# Designing a minibinder against a Planctomycetota DUF3024 protein

A loop methionine, flanked by a proline and a glycine, is the most distinctive residue of this site on the target, a DUF3024 domain-containing protein from Planctomycetota. The binder set against it was a helical miniprotein of 89 residues. All structures and effects on binding described here came from computation, not experiment.

Target sequence: MDGSVDLHLTRIEAYIAEKGGGVVVRKVGGGYSLFRESSGRPVARFRPTGAGDAVEVKWWSHRERWDDIGDFGPIVLPLDRALAYLAEDPMGCFWH

Starting binder sequence: MFYRLQAIGVDLYLLLDAMKDPEETLKEANKIYPVLARVAYKNVDESTADEMVSLFENVLKAIKKGDKKEAMEYFKKLKKVVMELKKQQ

Computed backbone of the complex, before any changes:
């Protein structure tokens, strides 16, 4: 039963409505997974760390699973920074 | 091999984006450089690997000058080379 405000989910949905149209977010396994609305294709996953609003950022890798986006361990960013990174997608990890 | 190069690129981008202290940034970038070189020369044709290494070296030079904009410009060229490898799959 959802009786409290989920601040991560609320912020992600606001971002999607403003800038990231064409995706939906679902709360899955303690994290938030984003999918292309048209195809259901996995785009990105944010997993809260419990330290403020920081999240681990993951992508749907060639291994068909959620993997870290970097080669040197988990990438942890404040949620707004993670959303900005998702939008910019400087290495083409998310928007195929 | 492409996906590892892509992930290395993420690390480099985030390092450049967060750059405040050129010396600390250069120290961290020098940890990434040999990994990129090894992966490139092991898995990509020599001329393309040479290009990638040369572009990374220009990123290092820009970091040393404290020129974040120039570092990002060379990073974007390096990204283009990496992304072109994916199109050739």
């Amino acid at each position: 039963m959802d009786g409290s405000v989920d601040l991560h989910l609320t912020r992600i949905e606001a971002y999607i409505a403003e800038k990231g149209g064409g995706v939906v977010v679902r709360k899955v396994g303690g994290g938030y997974s984003l999918f292309r609305e048209s195809s259901g294709r996995p785009v990105a996953r944010f997993r809260p760390t419990g330290a403020g609003d920081a999240v681990e950022v993951k992508w749907w890798s060639h291994r068909e699973r959620w993997d870290d986006i970097g080669d040197f361990g988990p990438i942890v960013l404040p949620l707004d920074r993670a959303l900005a990174y998702l939008a910019e997608d400087p290495m083409g990890c998310f928007w195929h | 091999m492409f996906y590892r190069l892509q992930a290395i690129g993420v690390d480099l981008y985030l390092l450049l984006d967060a750059m405040k202290d050129p010396e600390e940034t250069l120290k961290e970038a020098n940890k990434i450089y040999p990994v990129l070189a090894r992966v490139a020369y092991k898995n990509v044709d020599e001329s393309t690997a040479d290009e990638m290494v040369s572009l990374f070296e220009n990123v290092l030079k820009a970091i040393k000058k404290g020129d974040k904009k120039e570092a990002m410009e060379y990073f974007k060229k390096l990204k283009k080379v990496v992304m072109e490898l994916k199109k050739q799959q």

In the starting model, target Met91 lay between the binder's first and fourth helices. Helix 1 also reached Trp59 and His62 of the target, its loop from Ile69 to Ile75, and a helical patch bearing Arg81, Tyr85 and Glu88. Binder helix 2 rested against target Phe72. Each variant was built on, and compared with, the best design so far, called the reference.

## Helix 1 and the target loops

The Y3N and D11S variant's predicted affinity sank below that of the starting design. Binder Tyr3 had rested on target Trp59 and His62, while Asp11 had hydrogen-bonded to the backbone of target Asp71 and Phe72. The variant could not be placed on the target with confidence. Asparagine lacks the aromatic ring and serine is short and uncharged, so either substitution could have been responsible.

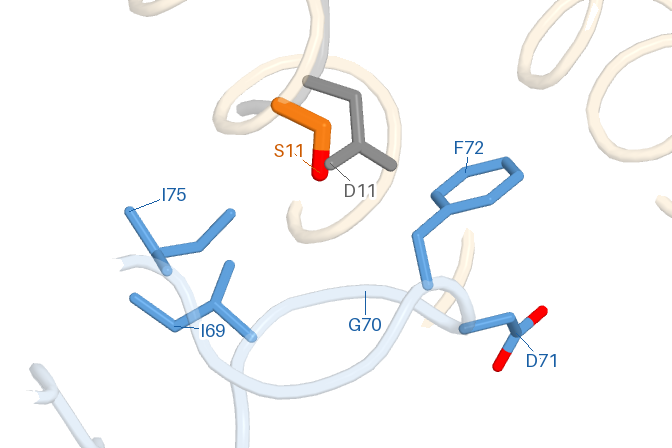
Binder substitution D11S beside target Gly70, Asp71 and Phe72, with the old side chain in gray, the new one in orange and target residues in blue. Throughout, dashed lines are the polar contacts of just the one model drawn; the text goes by what most predictions agree on, which may be fewer bonds.

Following Q6Y, G9I and F75M, the complex showed severely impaired binding in the prediction. All three positions faced target Met91: binder Gln6 had hydrogen-bonded to its backbone and that of Gly92, Gly9 had grazed it, and Phe75 had met it from helix 4. No reliable arrangement emerged afterwards. Added bulk on helix 1 may have crowded the loop, but the three effects could not be separated.

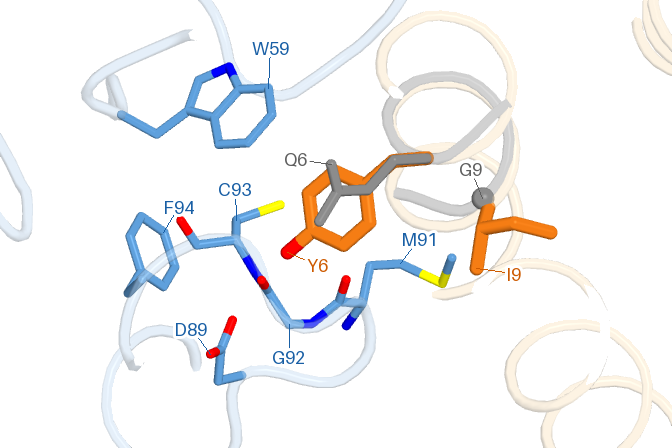
Q6Y and G9I, laid onto the earlier design's pose, near target Trp59, Met91, Gly92 and Cys93.

When the binder carried Q6M and L14V, its computed affinity fell. A methionine side chain cannot donate the hydrogen bonds that Gln6 made to the target backbone, and valine has less reach than Leu14, which had lain against target Ile75 and Tyr85. Both were plausible costs, though the variant's model was too uncertain to confirm either.

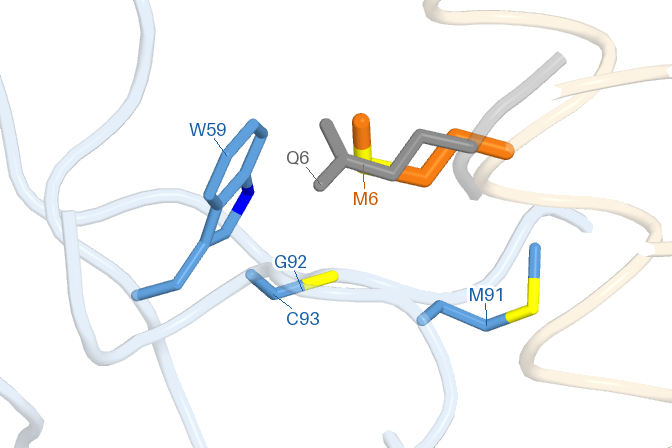
Q6M with target Trp59, Met91, Gly92 and Cys93.

The D11I variant's modelled affinity dropped below the reference. This time binder Asp11 was replaced alone, and the binder no longer had a well-defined position. A carboxylate suits the backbone NH groups of a loop such as target Asp71 and Phe72, whereas isoleucine would probably cover them without offering a hydrogen-bond partner.

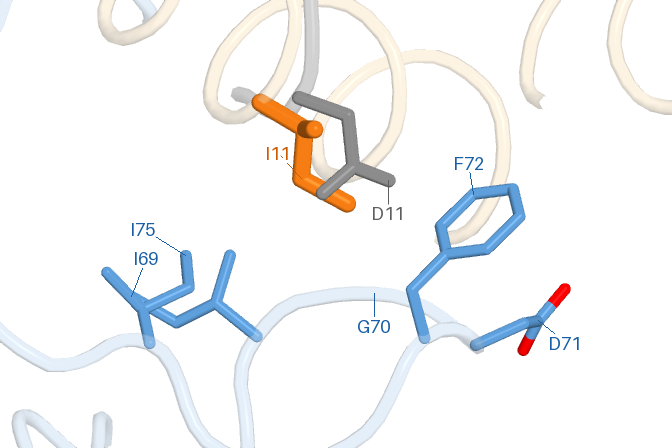
D11I beside target Ile69, Gly70, Asp71, Phe72 and Ile75.

## The helical patch around Tyr85

Following D17W, predicted binding was essentially unchanged. Binder Asp17, on helix 1, had formed a salt bridge with target Arg81. Tryptophan instead spread over target Leu77, Arg81, Ala84 and Tyr85, while binder Tyr13 lost its packing against Glu88. The new nonpolar contact seemed roughly to offset what was given up, and the substitution was not kept.

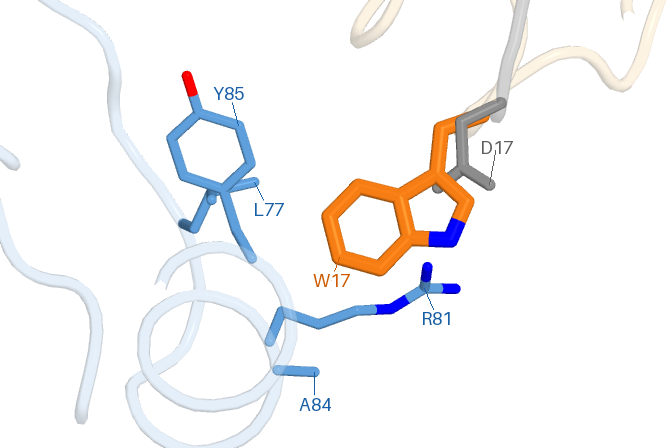
D17W with target Leu77, Arg81, Ala84 and Tyr85.

With Y13D in the binder, expected affinity fell steeply. Tyr13, one helical turn from position 17, had lain against target Tyr85, Glu88 and Pro90 and hydrogen-bonded to Glu88. The variant yielded no trustworthy complex. The likely reasons were the loss of the ring's broad surface and the arrival of a negative charge beside the target's glutamate.

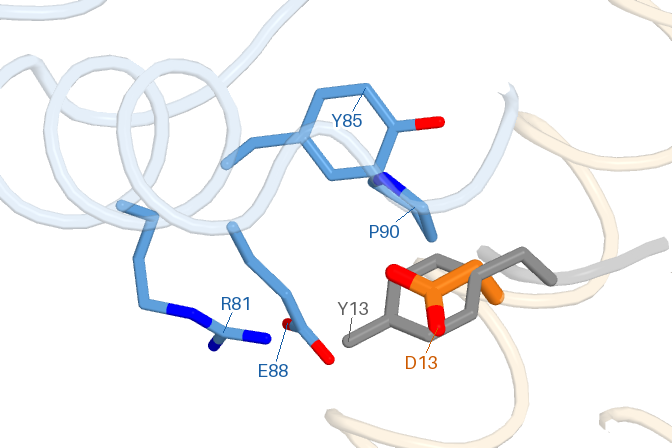
Y13D among target Arg81, Tyr85, Glu88 and Pro90.

## The Met91 and Asp71 loops

The I8M and K79E variant's predicted affinity came in below the reference. Binder Ile8 had touched target Asp71. Lys79, on helix 4, had run along target Pro90 and Met91 and hydrogen-bonded to the Pro90 backbone. Glutamate cannot donate that bond, which made it a reasonable suspect, but the new contacts were unresolved and I8M could have contributed.

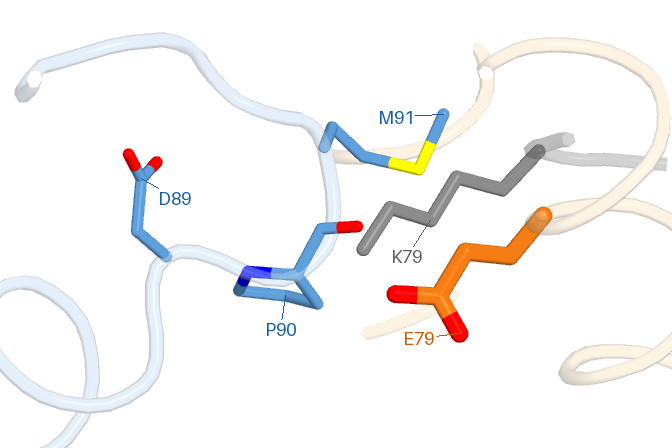
K79E near target Asp89, Pro90 and Met91.

Following D11Y, the complex showed weaker computed binding. The hydrogen bonds from binder Asp11 to the backbone of target Asp71 and Phe72 were again at stake, and again no dependable placement was found. Tyrosine can hydrogen-bond, but its hydroxyl sits at the far end of a large ring. Taken with the isoleucine and serine variants, this suggested that the loop preferred a compact, charged acceptor.

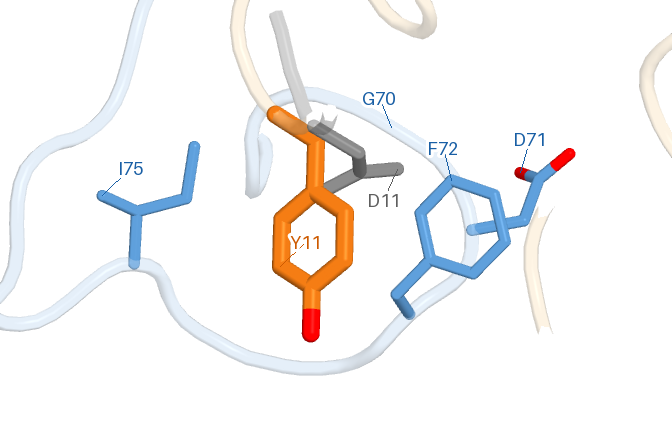
D11Y beside target Gly70, Asp71, Phe72 and Ile75.

When the binder carried F75L and K86Y, both on helix 4, its predicted affinity declined. Phe75 had pressed against target Met91, whereas Lys86 had only brushed target His96. Leucine may have covered the methionine less well than an aromatic ring, although the paired substitution and an uncertain model left the cause open.

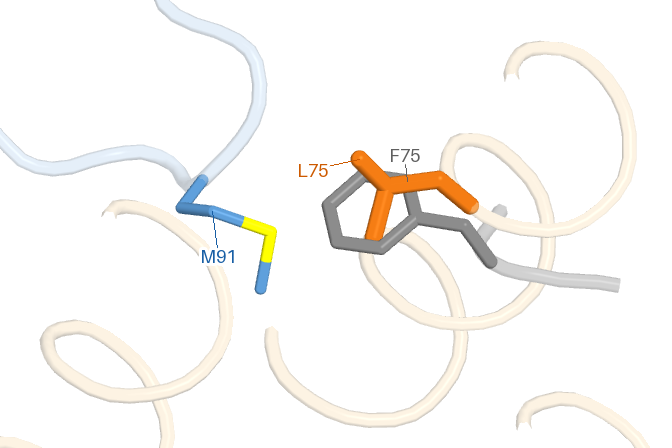
F75L next to target Met91.

The Y3V and A7F variant's expected affinity was lower than the reference's. Valine removed the binder ring that had met target Trp59 and His62. Phenylalanine added a large group where binder Ala7 had sat close against target Gly70 and Asp71. Lost packing, crowding or both could account for the result, as the bound geometry could not be established.

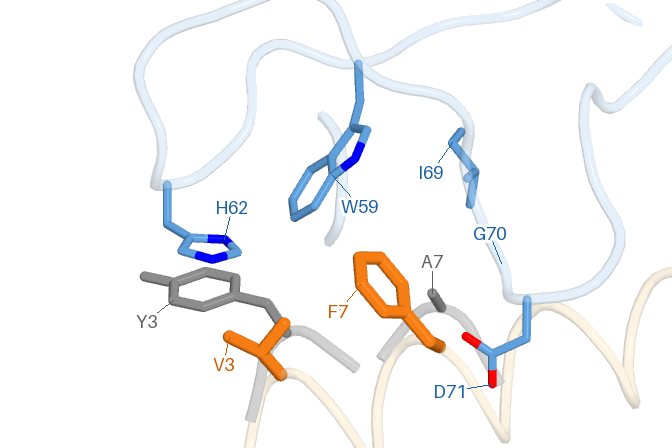
A7F and Y3V with target Trp59, His62, Ile69, Gly70 and Asp71.

Following R4H, modelled binding stayed about level. Binder Arg4 had packed against target Asp71 and formed a salt bridge with it, and histidine made a hydrogen bond there instead. Binder Asp11 gained packing against Asp71, while Tyr13 lost its packing against target Glu88. The salt bridge thus appeared replaceable by another polar contact. The starting design remained the reference.

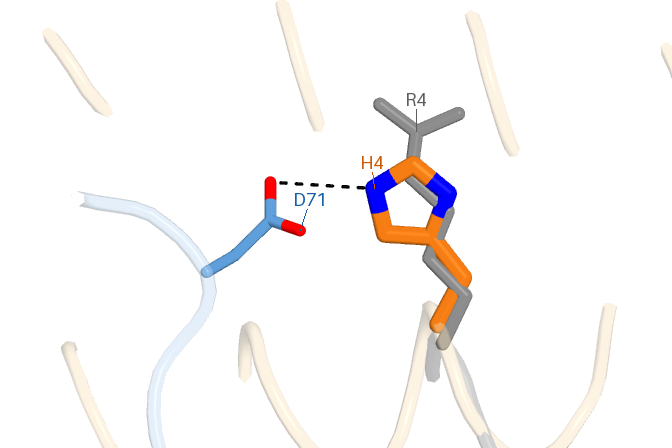
R4H facing target Asp71.

## The binder surface outside the contact area

With E46K and D67N in the binder, its predicted affinity rose. Neither position 46, in helix 3, nor position 67, in a loop, made a lasting contact with the target before or after, so the contacts did not explain the gain. Both substitutions made the binder's net charge more positive, which might suit a site with several acidic residues. The pair was carried forward in the new reference.

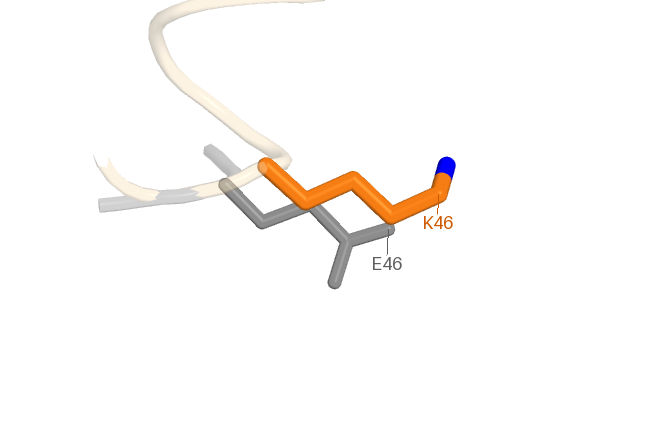
E46K on the binder, with no target residue close enough to be drawn.

## Between Trp59 and Met91

The Q6R variant's predicted affinity climbed far above the reference. Like glutamine, binder Arg6 lay against target Trp59, Met91 and Cys93. It kept the hydrogen bond to the Gly92 backbone but not the one to Met91, so the contacts alone hardly accounted for so large a gain. One possibility was that its flat, positively charged guanidinium group interacted more favorably with the tryptophan ring. Arg6 joined the reference.

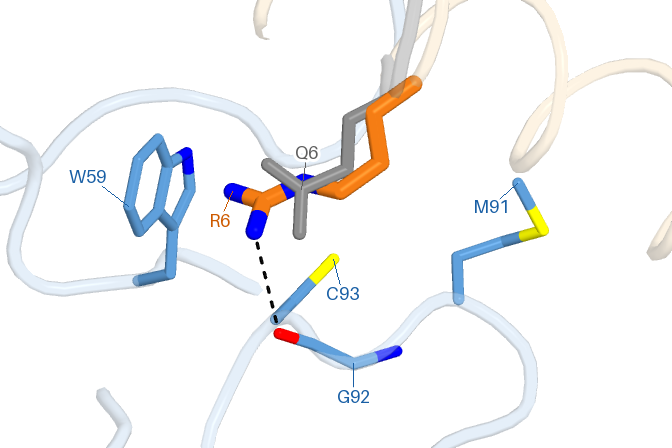
Q6R among target Trp59, Met91, Gly92 and Cys93.

Following F75K, the complex showed greatly impaired binding in the calculation. Binder Phe75 had given target Met91 an aromatic surface, a common partner for methionine sulfur, and with lysine there the binder found no convincing position. A charge in this nonpolar spot was probably costly and might also have disturbed the binder's own helix packing. Phe75 was retained.

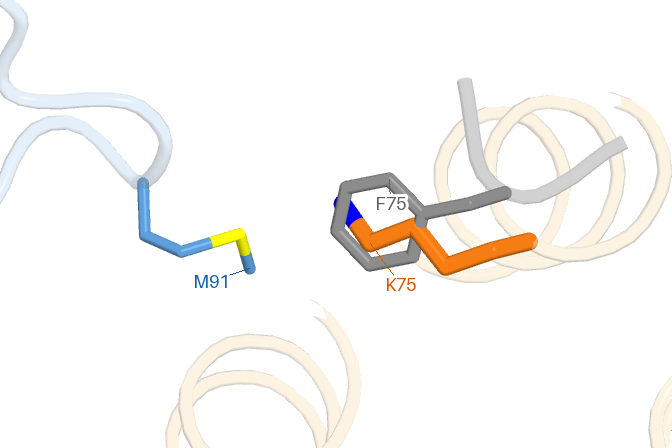
F75K next to target Met91.

When the binder carried M1S, G9L and K76E, its computed affinity increased. Leu9 packed against target Met91, which glycine had scarcely reached, and binder Met83 regained a contact with Met91 seen in the starting model. Positions 1 and 76 had no persistent target contact in either form. Fuller enclosure of the methionine was the simplest explanation, though G9L was never tested alone. All three substitutions entered the reference.

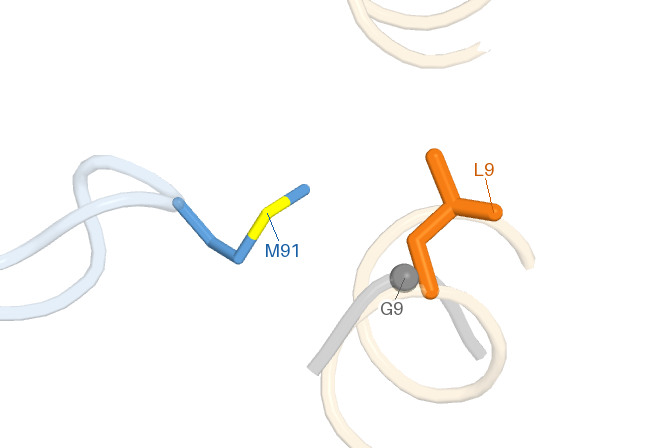
G9L beside target Met91.

The R6K variant's modelled affinity sank below the reference. Binder Lys6 kept the positive charge, touched target Met91 and Cys93, and hydrogen-bonded to the backbone of both Met91 and Gly92, but it no longer lay against Trp59. Charge and backbone bonding therefore seemed insufficient. Of glutamine, lysine and arginine, only arginine combined a charge with the tryptophan contact, and it stayed.

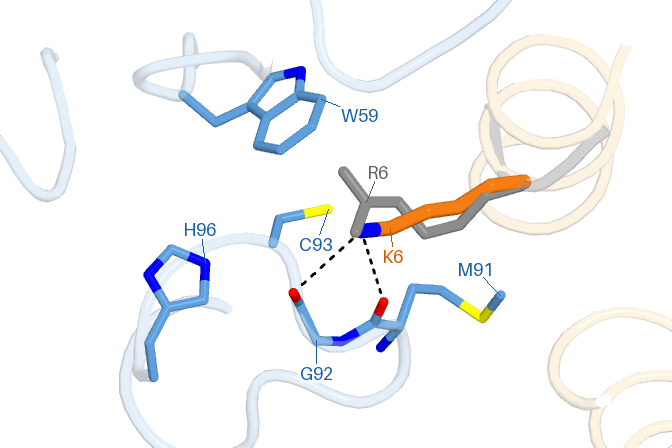
R6K with target Trp59, Met91, Gly92, Cys93 and His96.

## The ends of helix 1 and the Phe72 side

Following Y3N and D17V, predicted binding weakened. Binder Asn3 touched and hydrogen-bonded to target His62 but lacked tyrosine's contact with Trp59. Val17 gave up the salt bridge to target Arg81 and, unlike tryptophan earlier, put no stable contact in its place. Binder Arg6 gained a hydrogen bond to the target Met91 backbone, apparently too little to compensate. Either loss could have mattered, and neither substitution was kept.

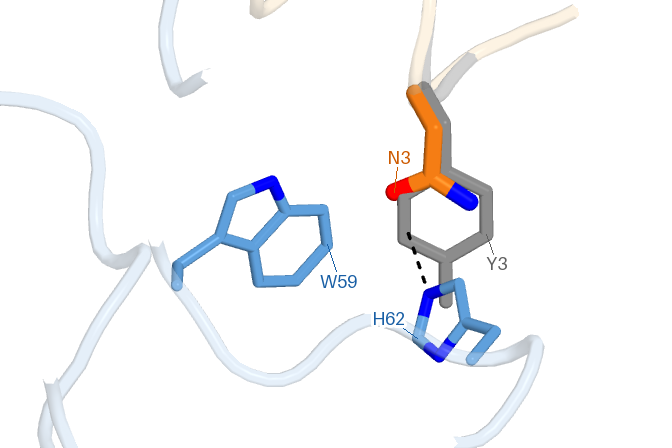
Y3N near target Trp59 and His62.

With A7N and I32M in the binder, its expected affinity held about steady. Asn7 kept alanine's contacts with target Gly70 and Asp71, added Ile69, and hydrogen-bonded to the Asp68 backbone. Met32, on helix 2, met target Phe72 as isoleucine had, and binder Ile8 now touched it too. However, binder Arg6 lost its bond to target Gly92, and binder Val10 lost contact with Gly70. The gains and losses may have cancelled, and the reference stood.

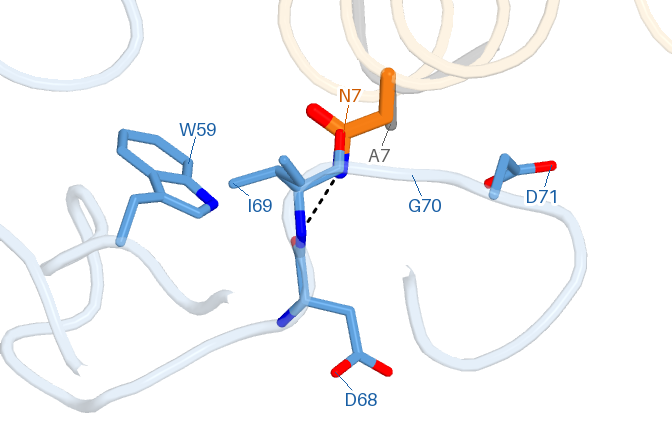
A7N with target Trp59, Asp68, Ile69, Gly70 and Asp71.

## The interface as a whole

The best design overall carried M1S, Q6R, G9L, E46K, D67N and K76E. It was predicted to bind far better than the starting design, and its interface was modelled with confidence.

Final binder sequence: SFYRLRAILVDLYLLLDAMKDPEETLKEANKIYPVLARVAYKNVDKSTADEMVSLFENVLKAIKKGNKKEAMEYFEKLKKVVMELKKQQ

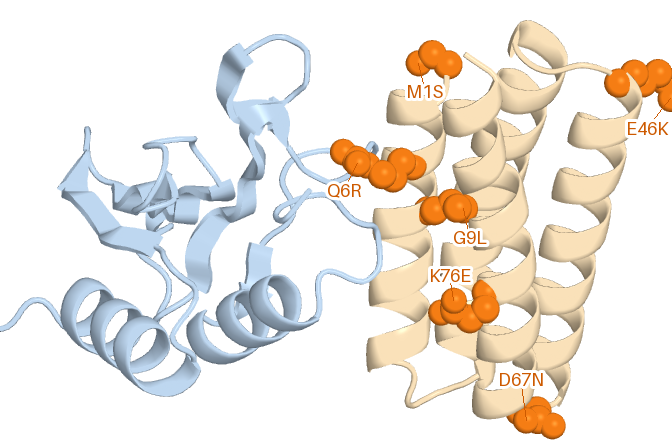
The whole final complex, with the target in pale blue, the binder in pale orange and side chains that differ from the start as orange spheres.

The predictions favored a binder that surrounded target Met91 with nonpolar side chains: Leu9 and Val10 from helix 1, and Phe75 and Met83 from helix 4, with Lys79 bonding to the target's Pro90 backbone alongside. At binder position 6 they favored arginine over glutamine or lysine, spanning target Trp59 and the Gly92 backbone. Further along helix 1, they favored aspartate at 11 for the backbone of target Asp71 and Phe72, and tyrosine at 13 for target Tyr85, Glu88 and Pro90. An aromatic ring at binder position 3 and leucine at 14 also looked worth keeping, although the evidence for these, as for Leu9 and Lys79, came only from combined substitutions.

The models left more freedom at binder position 4, which accepted histidine, at 17, which accepted tryptophan, and at 7 and 32, which accepted asparagine and methionine together. They also favored one pair of substitutions that removed acidic residues away from the interface. What they most clearly disfavored was replacing the ring of Tyr13 or Phe75 with a charged side chain, followed by putting a bulky, uncharged residue in place of Asp11.